# Editing a nanobody against a toxin-antitoxin translational repressor

Our target is the cytotoxic translational repressor of a toxin-antitoxin stability system, from unclassified Candidatus Omnitrophota.

Here is its sequence: MKRLAASKHFQKQLKKLPRKDQEKALHVLKEFLESLKAGTIAQGFGFKKLNGDKYEIRVDIRKRIVMKTDGGTLVCHVIGDHDEVKRYLRSYRNK

And here is the starting nanobody, numbered sequentially along the chain: QVQLVESGGGSVQAGGSLRLSCAASGTKYVLIVMGWFRQAPGKEREGVAALGTLSGSTYYADSVKGRFTVSLDNAKNTVYLQMNSLKPEDTALYYCAATRDFIVAVLNPKEYDYWGQGTQVTVSA

This is the structural model for those sequences.
């Protein structure tokens, strides 16, 4: 997996965050993309498989980004704290 | 299917201005970068300007800095290229392009998946 994209839902969530948090998330995604293309994911991203086709990286101590695979691309789907991510994944699971 | 439709091309005298528009439709995912490219007869297609749709960051070829401005209307999913102080050297077929991927080399045409049909800009001396 060497490609990174974003869903419309992710865009909507991102735009609701304070500007500084938006910038931090985009910075982390840029660095994560660079690691994906280099073939090595640094431990600092907290990259882990959740279940099925879903993965997570950390933006900071509170926020994480949940990604879903689509044809060899990781698609950013959700950004939020632990509870926000869990609440969203519960409703997404019924989809 | 993603579709990009350019408009606003035409003929103008040197020193004049034109504004190009590119409306995007049919997008399932965010178009992470939208950009403008141009190709004059006998030359390679080159990057002119690009905009990161999430960040709002803008990028320009050195040849157009200070003269061209790229902007985005998120509500209309439309990117614009305001071209001022036009020169005969700016004469080209101008293409709108987009990708759903995060990319690094934003003015490299090889990074873009979706292309418009192009709109002609002709600048007379």
């Amino acid at each position: 997996m060497k490609r990174l994209a974003a869903s419309k839902h992710f865009q909507k969530q991102l735009k609701k965050l304070p500007r500084k948090d938006q910038e931090k998330a985009l910075h982390v995604l840029k660095e994560f993309l660079e690691s994906l293309k280099a073939g090595t994911i640094a431990q600092g991203f907290g990259f882990k498989k959740l279940n099925g086709d879903k993965y997570e990286i950390r933006v900071d101590i509170r926020k994480r980004i949940v990604m879903k695979t689509d044809g060899g691309t990781l698609v950013c789907h959700v950004i939020g704290d632990h509870d926000e991510v869990k609440r969203y994944l519960r409703s997404y699971r019924n989809k | 299917q993603v579709q990009l439709v350019e408009s606003g091309g035409g003929s103008v005298q040197a020193g004049g201005s034109l504004r190009l528009s590119c409306a995007a439709s049919g997008t399932k995912y965010v178009l992470i970068v939208m950009g403008w490219f141009r190709q004059a007869p006998g030359k390679e297609r080159e990057g002119v300007a690009a905009l990161g749709t999430l960040s709002g960051s803008t990028y320009y070829a050195d040849s157009v800095k200070g003269r061209f401005t790229v902007s985005l209307d998120n509500a209309k999913n439309t990117v614009y290229l305001q071209m001022n102080s036009l020169k005969p050297e700016d004469t080209a077929l101008y293409y709108c392009a987009a990708t759903r991927d995060f990319i690094v080399a934003v003015l490299n045409p090889k990074e873009y998946d979706y292309w418009g049909q192009g709109t002609q800009v002709t600048v007379s001396a």

Every structure and effect on binding here is a computed guess, presumably a reasonable one, and nothing has been measured.

## V30A

We begin with V30A in the binder's CDR1, and predicted affinity decreases. Val30 makes a backbone-to-backbone hydrogen bond with target Ala6 and rests against the target's Ala6, Lys8 and Gln11. Alanine keeps that bond but no longer reaches Lys8, and binder Thr27 loses its hydrogen bond to the same lysine. Valine's two extra carbons probably help fill this spot. The starting design remains our baseline.

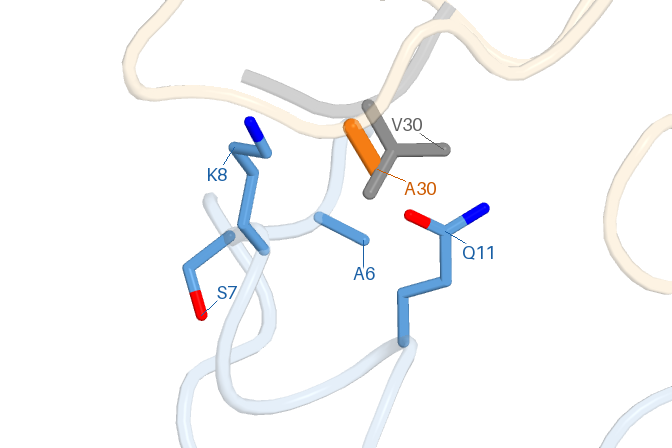
V30A, with the old side chain in gray, the new one in orange, and target Ala6, Lys8 and Gln11 in blue. Dashes in these pictures mark polar contacts in a single prediction; the discussion ignores those that don't recur across predictions.

## L54T

In CDR2, L54T is predicted to be deleterious. Leu54 sits against the target's helical residues Gln11, Leu14 and Leu26. Threonine touches all three and adds a hydrogen bond to Gln11, but it plausibly offers the two leucines too little hydrophobic surface. Elsewhere, some contacts appear, while binder Phe102 loses its backbone bond to target Leu4.

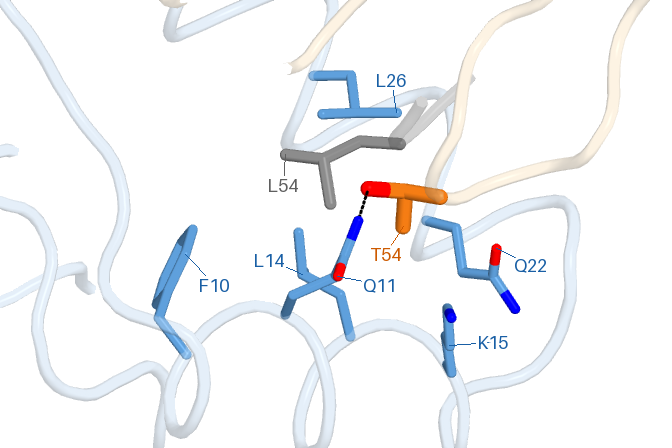
L54T among target Gln11, Leu14 and Leu26.

## Y29E and R100I

Now we pair Y29E in CDR1 with R100I in CDR3, and predicted affinity decreases sharply. Tyr29 lies against target Ala6 and Val75 and hydrogen-bonds to target Asp70. Glutamate keeps only the Ala6 contact and brings a negative charge close to Asp70. Binder position 100 hardly engages the target before or after, so I suspect the glutamate, though this mutant cannot separate the edits.

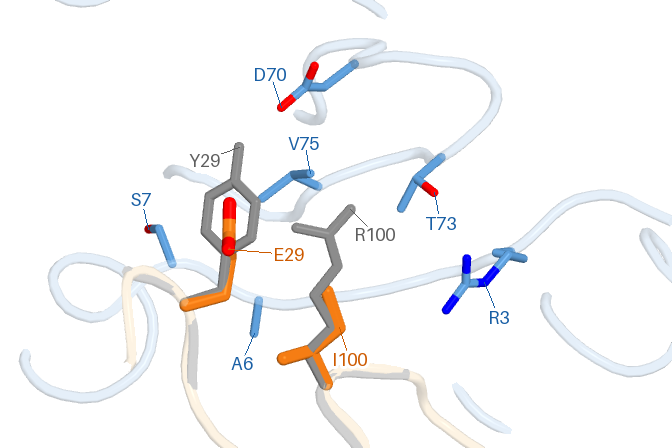
Y29E and R100I, with target Arg3, Ala6, Asp70 and Val75.

## Y29N and L54Y

The mutant carrying Y29N and L54Y is far inferior by the score. It has no reliably predicted binding geometry, so we have no new contacts to read. Asparagine may be too small to replace the ring beside target Val75, and tyrosine may be too bulky beside target Leu14 and Leu26.

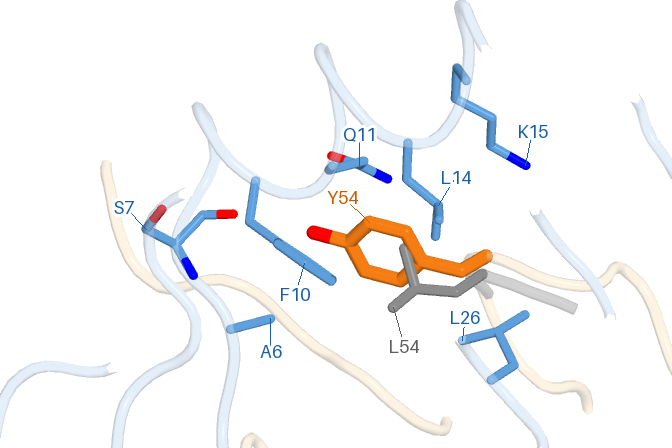
L54Y laid onto the baseline's pose, near target Gln11, Leu14 and Leu26.

## T27Y and L54N

T27Y with L54N is predicted to be strongly deleterious, and the nanobody's placement becomes uncertain. In the baseline, Thr27 hydrogen-bonds to target Lys8 and Leu54 touches two target leucines. A large ring could disturb the first arrangement, and a polar amide could suit the second poorly.

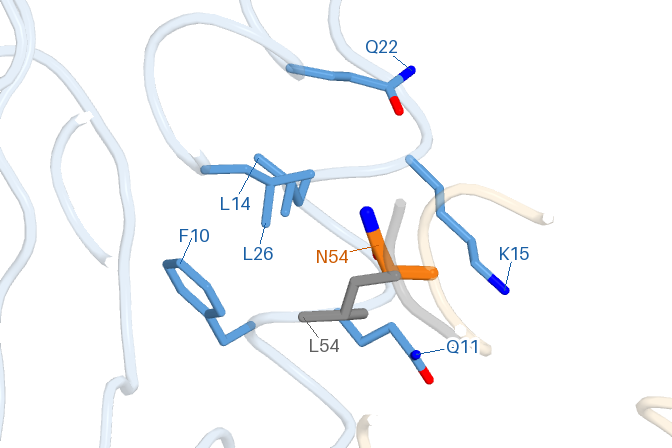
L54N, shown with target Gln11, Leu14 and Leu26.

## L54D and S55D

What about adjacent aspartates in CDR2, L54D and S55D? Predicted affinity decreases steeply, and no trustworthy complex emerges. Binder Ser55 only grazes target Leu26, whereas Leu54 lies against a largely hydrophobic patch. Pulling a carboxylate out of water onto such a patch is generally costly, which may be part of the explanation.

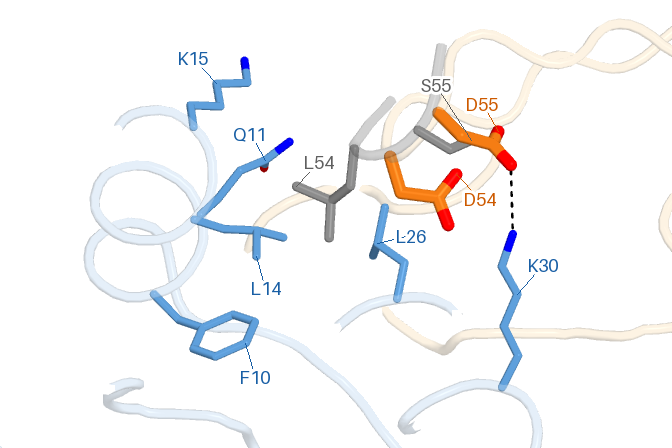
L54D and S55D beside target Leu14, Lys15, Leu26 and Lys30.

## S55P

The single edit S55P is much inferior to the baseline by the score. Where serine skims target Leu26, proline settles against target Gln22, and contacts appear elsewhere, including a backbone hydrogen bond from binder Thr53 to target Gln11. These gains don't explain the result. Perhaps proline's constrained backbone fits this loop badly.

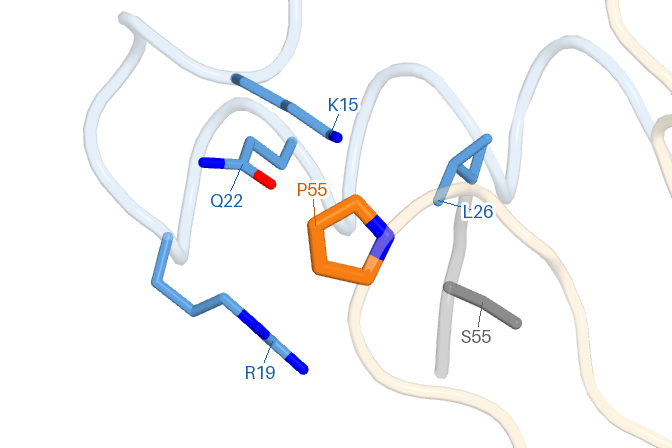
S55P with target Arg19, Gln22 and Leu26.

## T27I

Back in CDR1, T27I decreases predicted affinity. Isoleucine is branched like threonine but has no hydroxyl, and the hydrogen bond to target Lys8 gives way to a glancing touch. Binder Lys28 gains a salt bridge to target Asp70, apparently without compensating. A small polar residue may simply suit the lysine's surroundings better.

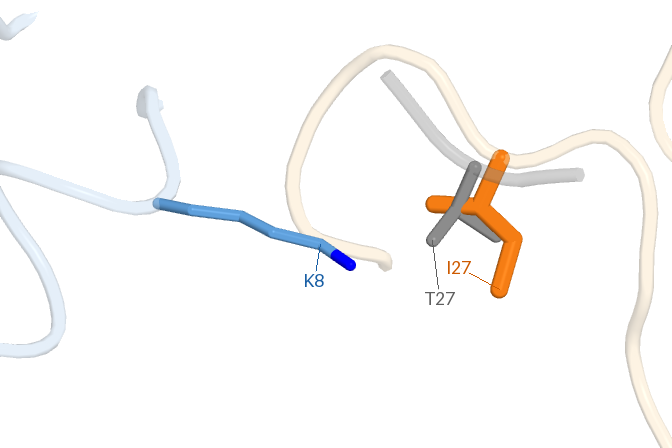
T27I next to target Lys8.

## L54I and D101E

Two conservative edits, L54I and D101E, are together predicted to be highly deleterious. Isoleucine meets the same three target residues as leucine. In CDR3, glutamate retains aspartate's salt bridge to target Arg3 and also leans against that residue. Binder Thr27 loses its hydrogen bond to target Lys8, and binder Tyr29 slips off target Ala6, but these changes hardly account for so large an effect.

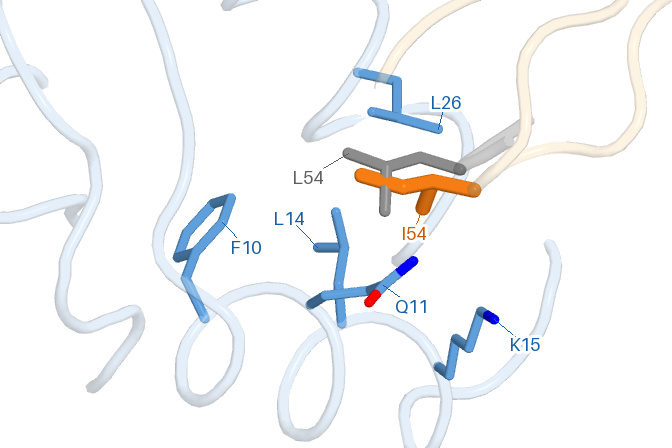
L54I facing target Gln11, Leu14 and Leu26.

## T27N and V30W

Combining T27N and V30W gives a mutant that is inferior by the score. Asn27 holds target Lys8 through a backbone hydrogen bond. Trp30 keeps the backbone pairing with target Ala6, leaves Lys8 and reaches target Phe10 and Leu14. Meanwhile, binder Leu54 shifts from target Gln11 to Lys15, and binder Phe102 loses its backbone bond to target Leu4. The large ring may be displacing its neighbours, although we cannot blame it alone.

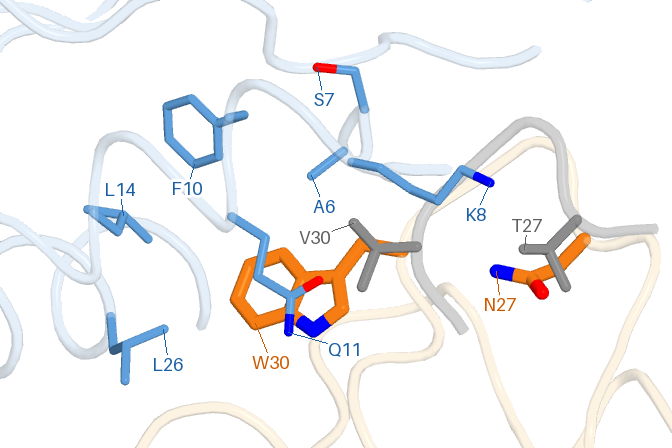
V30W and T27N, with target Ala6, Lys8, Phe10, Gln11 and Leu14.

## D101E

Now take D101E alone: predicted affinity increases. The salt bridge to target Arg3 persists, and the extra methylene presumably lets glutamate make its added contact along the arginine. We carry this mutant forward as the baseline.

Notice that binder Thr27 and Tyr29 lose the same contacts as in the mutant with both L54I and D101E. That points to L54I as the cause of the earlier drop, and suggests that even the branching of this side chain matters.

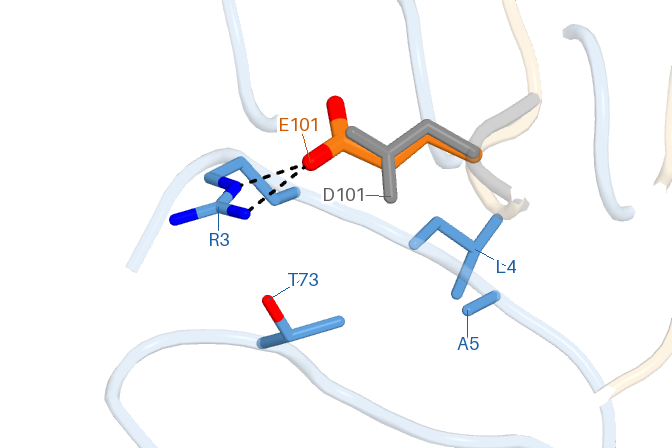
D101E alongside target Arg3, Leu4, Ala5 and Thr73.

## T27V and L54S

On this baseline, T27V plus L54S decreases predicted affinity greatly, and the complex cannot be modelled with confidence. Before the edits, Thr27 has a backbone hydrogen bond to target Lys8, and Leu54 occupies its usual patch. Valine removes a hydroxyl and serine removes most of a hydrophobic side chain, so either could contribute.

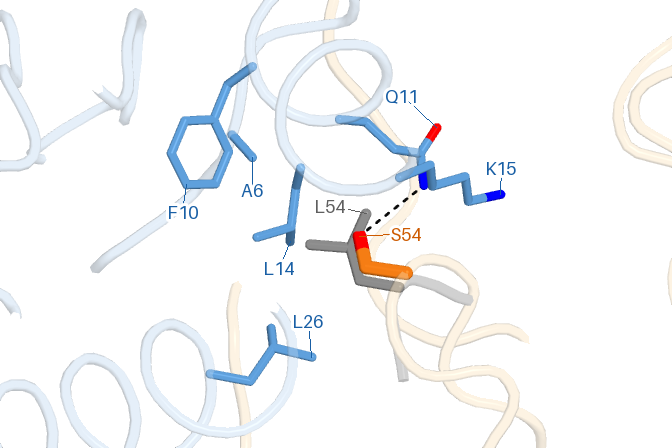
L54S near target Gln11, Leu14 and Leu26.

## S55E

For S55E, the prediction is deleterious. Like serine, glutamate only brushes target Leu26. It also approaches target Arg19 but forms no salt bridge, so we may be adding a charge that gets little in return.

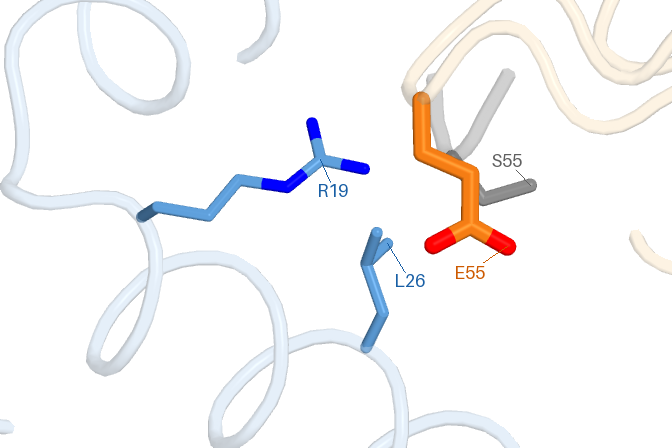
S55E with target Arg19 and Leu26.

## Y29Q and F102A

Replacing two aromatics, through Y29Q and F102A, leaves us far inferior by the score and without a dependable structure. In the baseline, Phe102 pairs its backbone with target Leu4 and nestles against the target's Leu4, Ala5 and Leu29. Tyr29 touches target Ser7 and Val75 and hydrogen-bonds to Asp70. Losing both rings probably weakens two anchors at once.

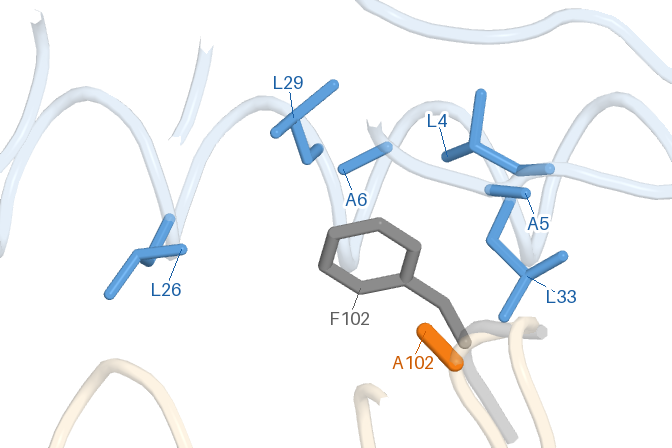
F102A laid onto the baseline's pose, with target Leu4, Ala5 and Leu29.

## R100D and V104L

In CDR3, R100D together with V104L is predicted to be beneficial. Val104 scarcely reaches target Leu33, while the longer leucine lies against both Leu33 and Glu34 on the helix. Asp100 stays as peripheral as the arginine it replaces, though its charge may be more welcome near target Arg3. CDR1 also gains contacts with the target's Ala6, Lys8 and Asp70. We cannot divide the credit, and both edits join D101E in the baseline.

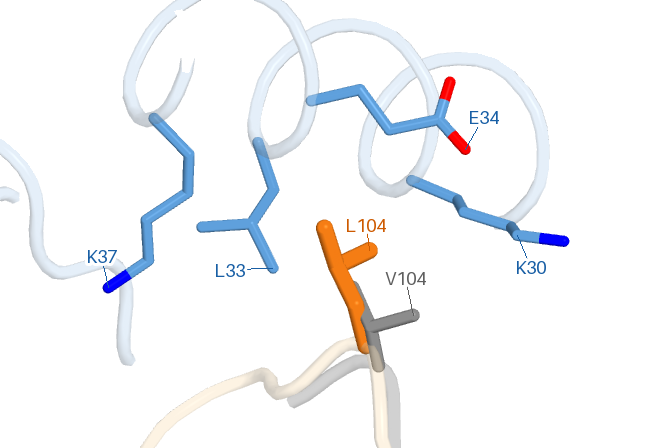
V104L beside target Lys30, Leu33, Glu34 and Lys37.

## S55D and I103F

With S55D and I103F, we see a large decrease in predicted affinity. Asp55 sits more closely against target Leu26 than serine does and gains a backbone hydrogen bond to target Arg19. In CDR3, Phe103 makes only marginal contact with target Leu33, just like isoleucine. The contacts leave this drop unexplained.

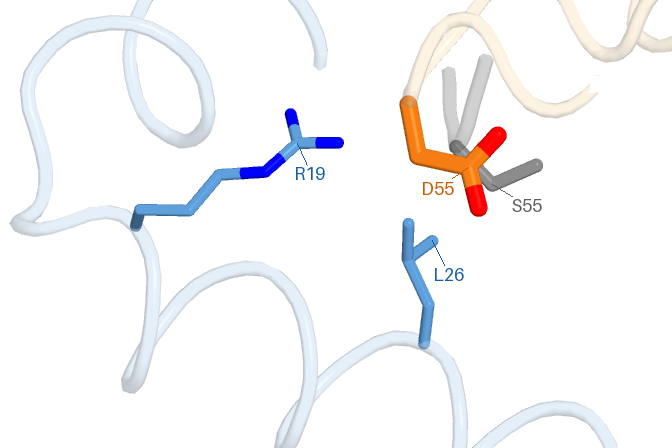
S55D near target Arg19 and Leu26.

## E101G

E101G is predicted to be roughly neutral. Glycine gives up glutamate's salt bridge and close contact with target Arg3, but binder Asp100 and Asp113 each form a salt bridge to that arginine. The other acids seem able to cover for the missing one. Our baseline keeps Glu101.

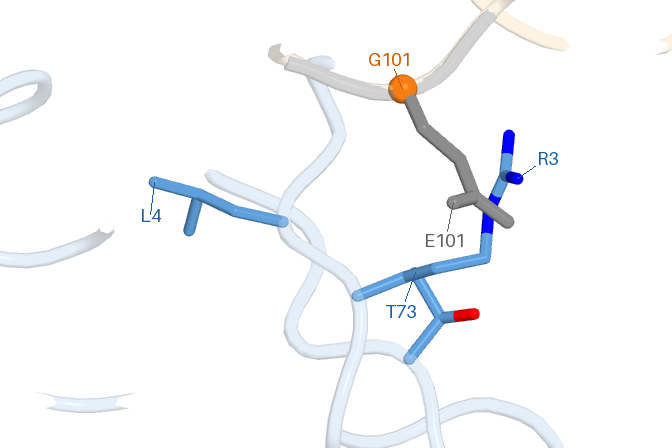
E101G with target Arg3, Leu4 and Thr73.

## Y29M and I103W

The pair Y29M and I103W is far inferior by the score, and its binding geometry is unresolved. Methionine lacks the ring and hydroxyl that Tyr29 presents to target Val75 and Asp70. Tryptophan adds considerable bulk where Ile103 only skims target Leu33. Either edit could be responsible.

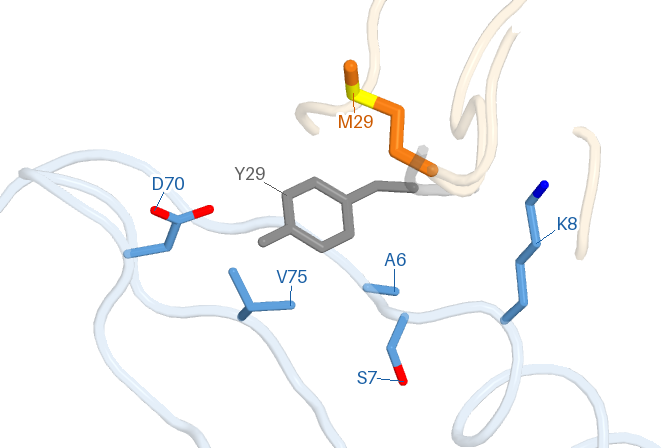
Y29M laid onto the baseline's pose, among target Ala6, Asp70 and Val75.

## The design with R100D, D101E and V104L

Our best design overall carries R100D, D101E and V104L, and it is far superior to the start by the score, with a confidently predicted interface.

Here is its sequence: QVQLVESGGGSVQAGGSLRLSCAASGTKYVLIVMGWFRQAPGKEREGVAALGTLSGSTYYADSVKGRFTVSLDNAKNTVYLQMNSLKPEDTALYYCAATDEFILAVLNPKEYDYWGQGTQVTVSA

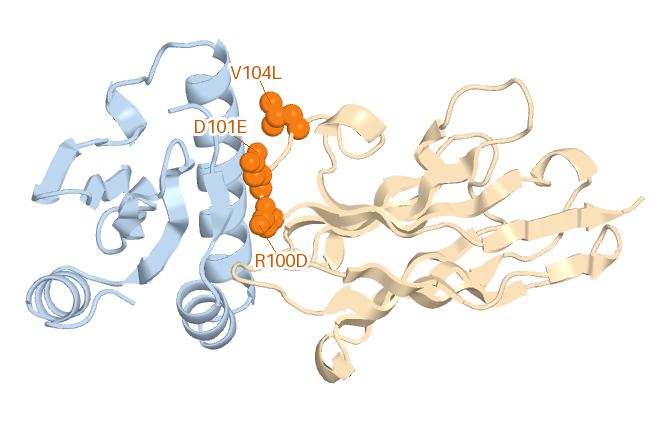
The whole final complex, with the target pale blue, the binder pale orange, and the side chains changed by R100D, D101E and V104L as orange spheres.

So what does this target want? The predictions favor a binder that pairs backbone to backbone with its strand, through Val30 to target Ala6 and Phe102 to target Leu4. They favor a medium-sized hydrophobic side chain at binder position 30, and leucine specifically at 54, against target Leu14 and Leu26. They also support keeping Tyr29, for target Val75 and Asp70, and the ring of Phe102, near target Leu29, although those two positions change only in double mutants.

Around this core, the predictions favor a small polar residue at binder position 27 for target Lys8, and an acid within reach of target Arg3. Glutamate at 101 serves, and nearby acids can apparently substitute. Leucine at 104, reaching target Leu33, is favored in combination with aspartate at 100.

They argue against shrinking Val30, replacing Leu54 even with its isomer, putting proline or an acid at binder position 55, and probably bringing negative charge close to target Asp70. Large aromatics at binder positions 30 and 103 also look unpromising, though each appears only alongside another edit.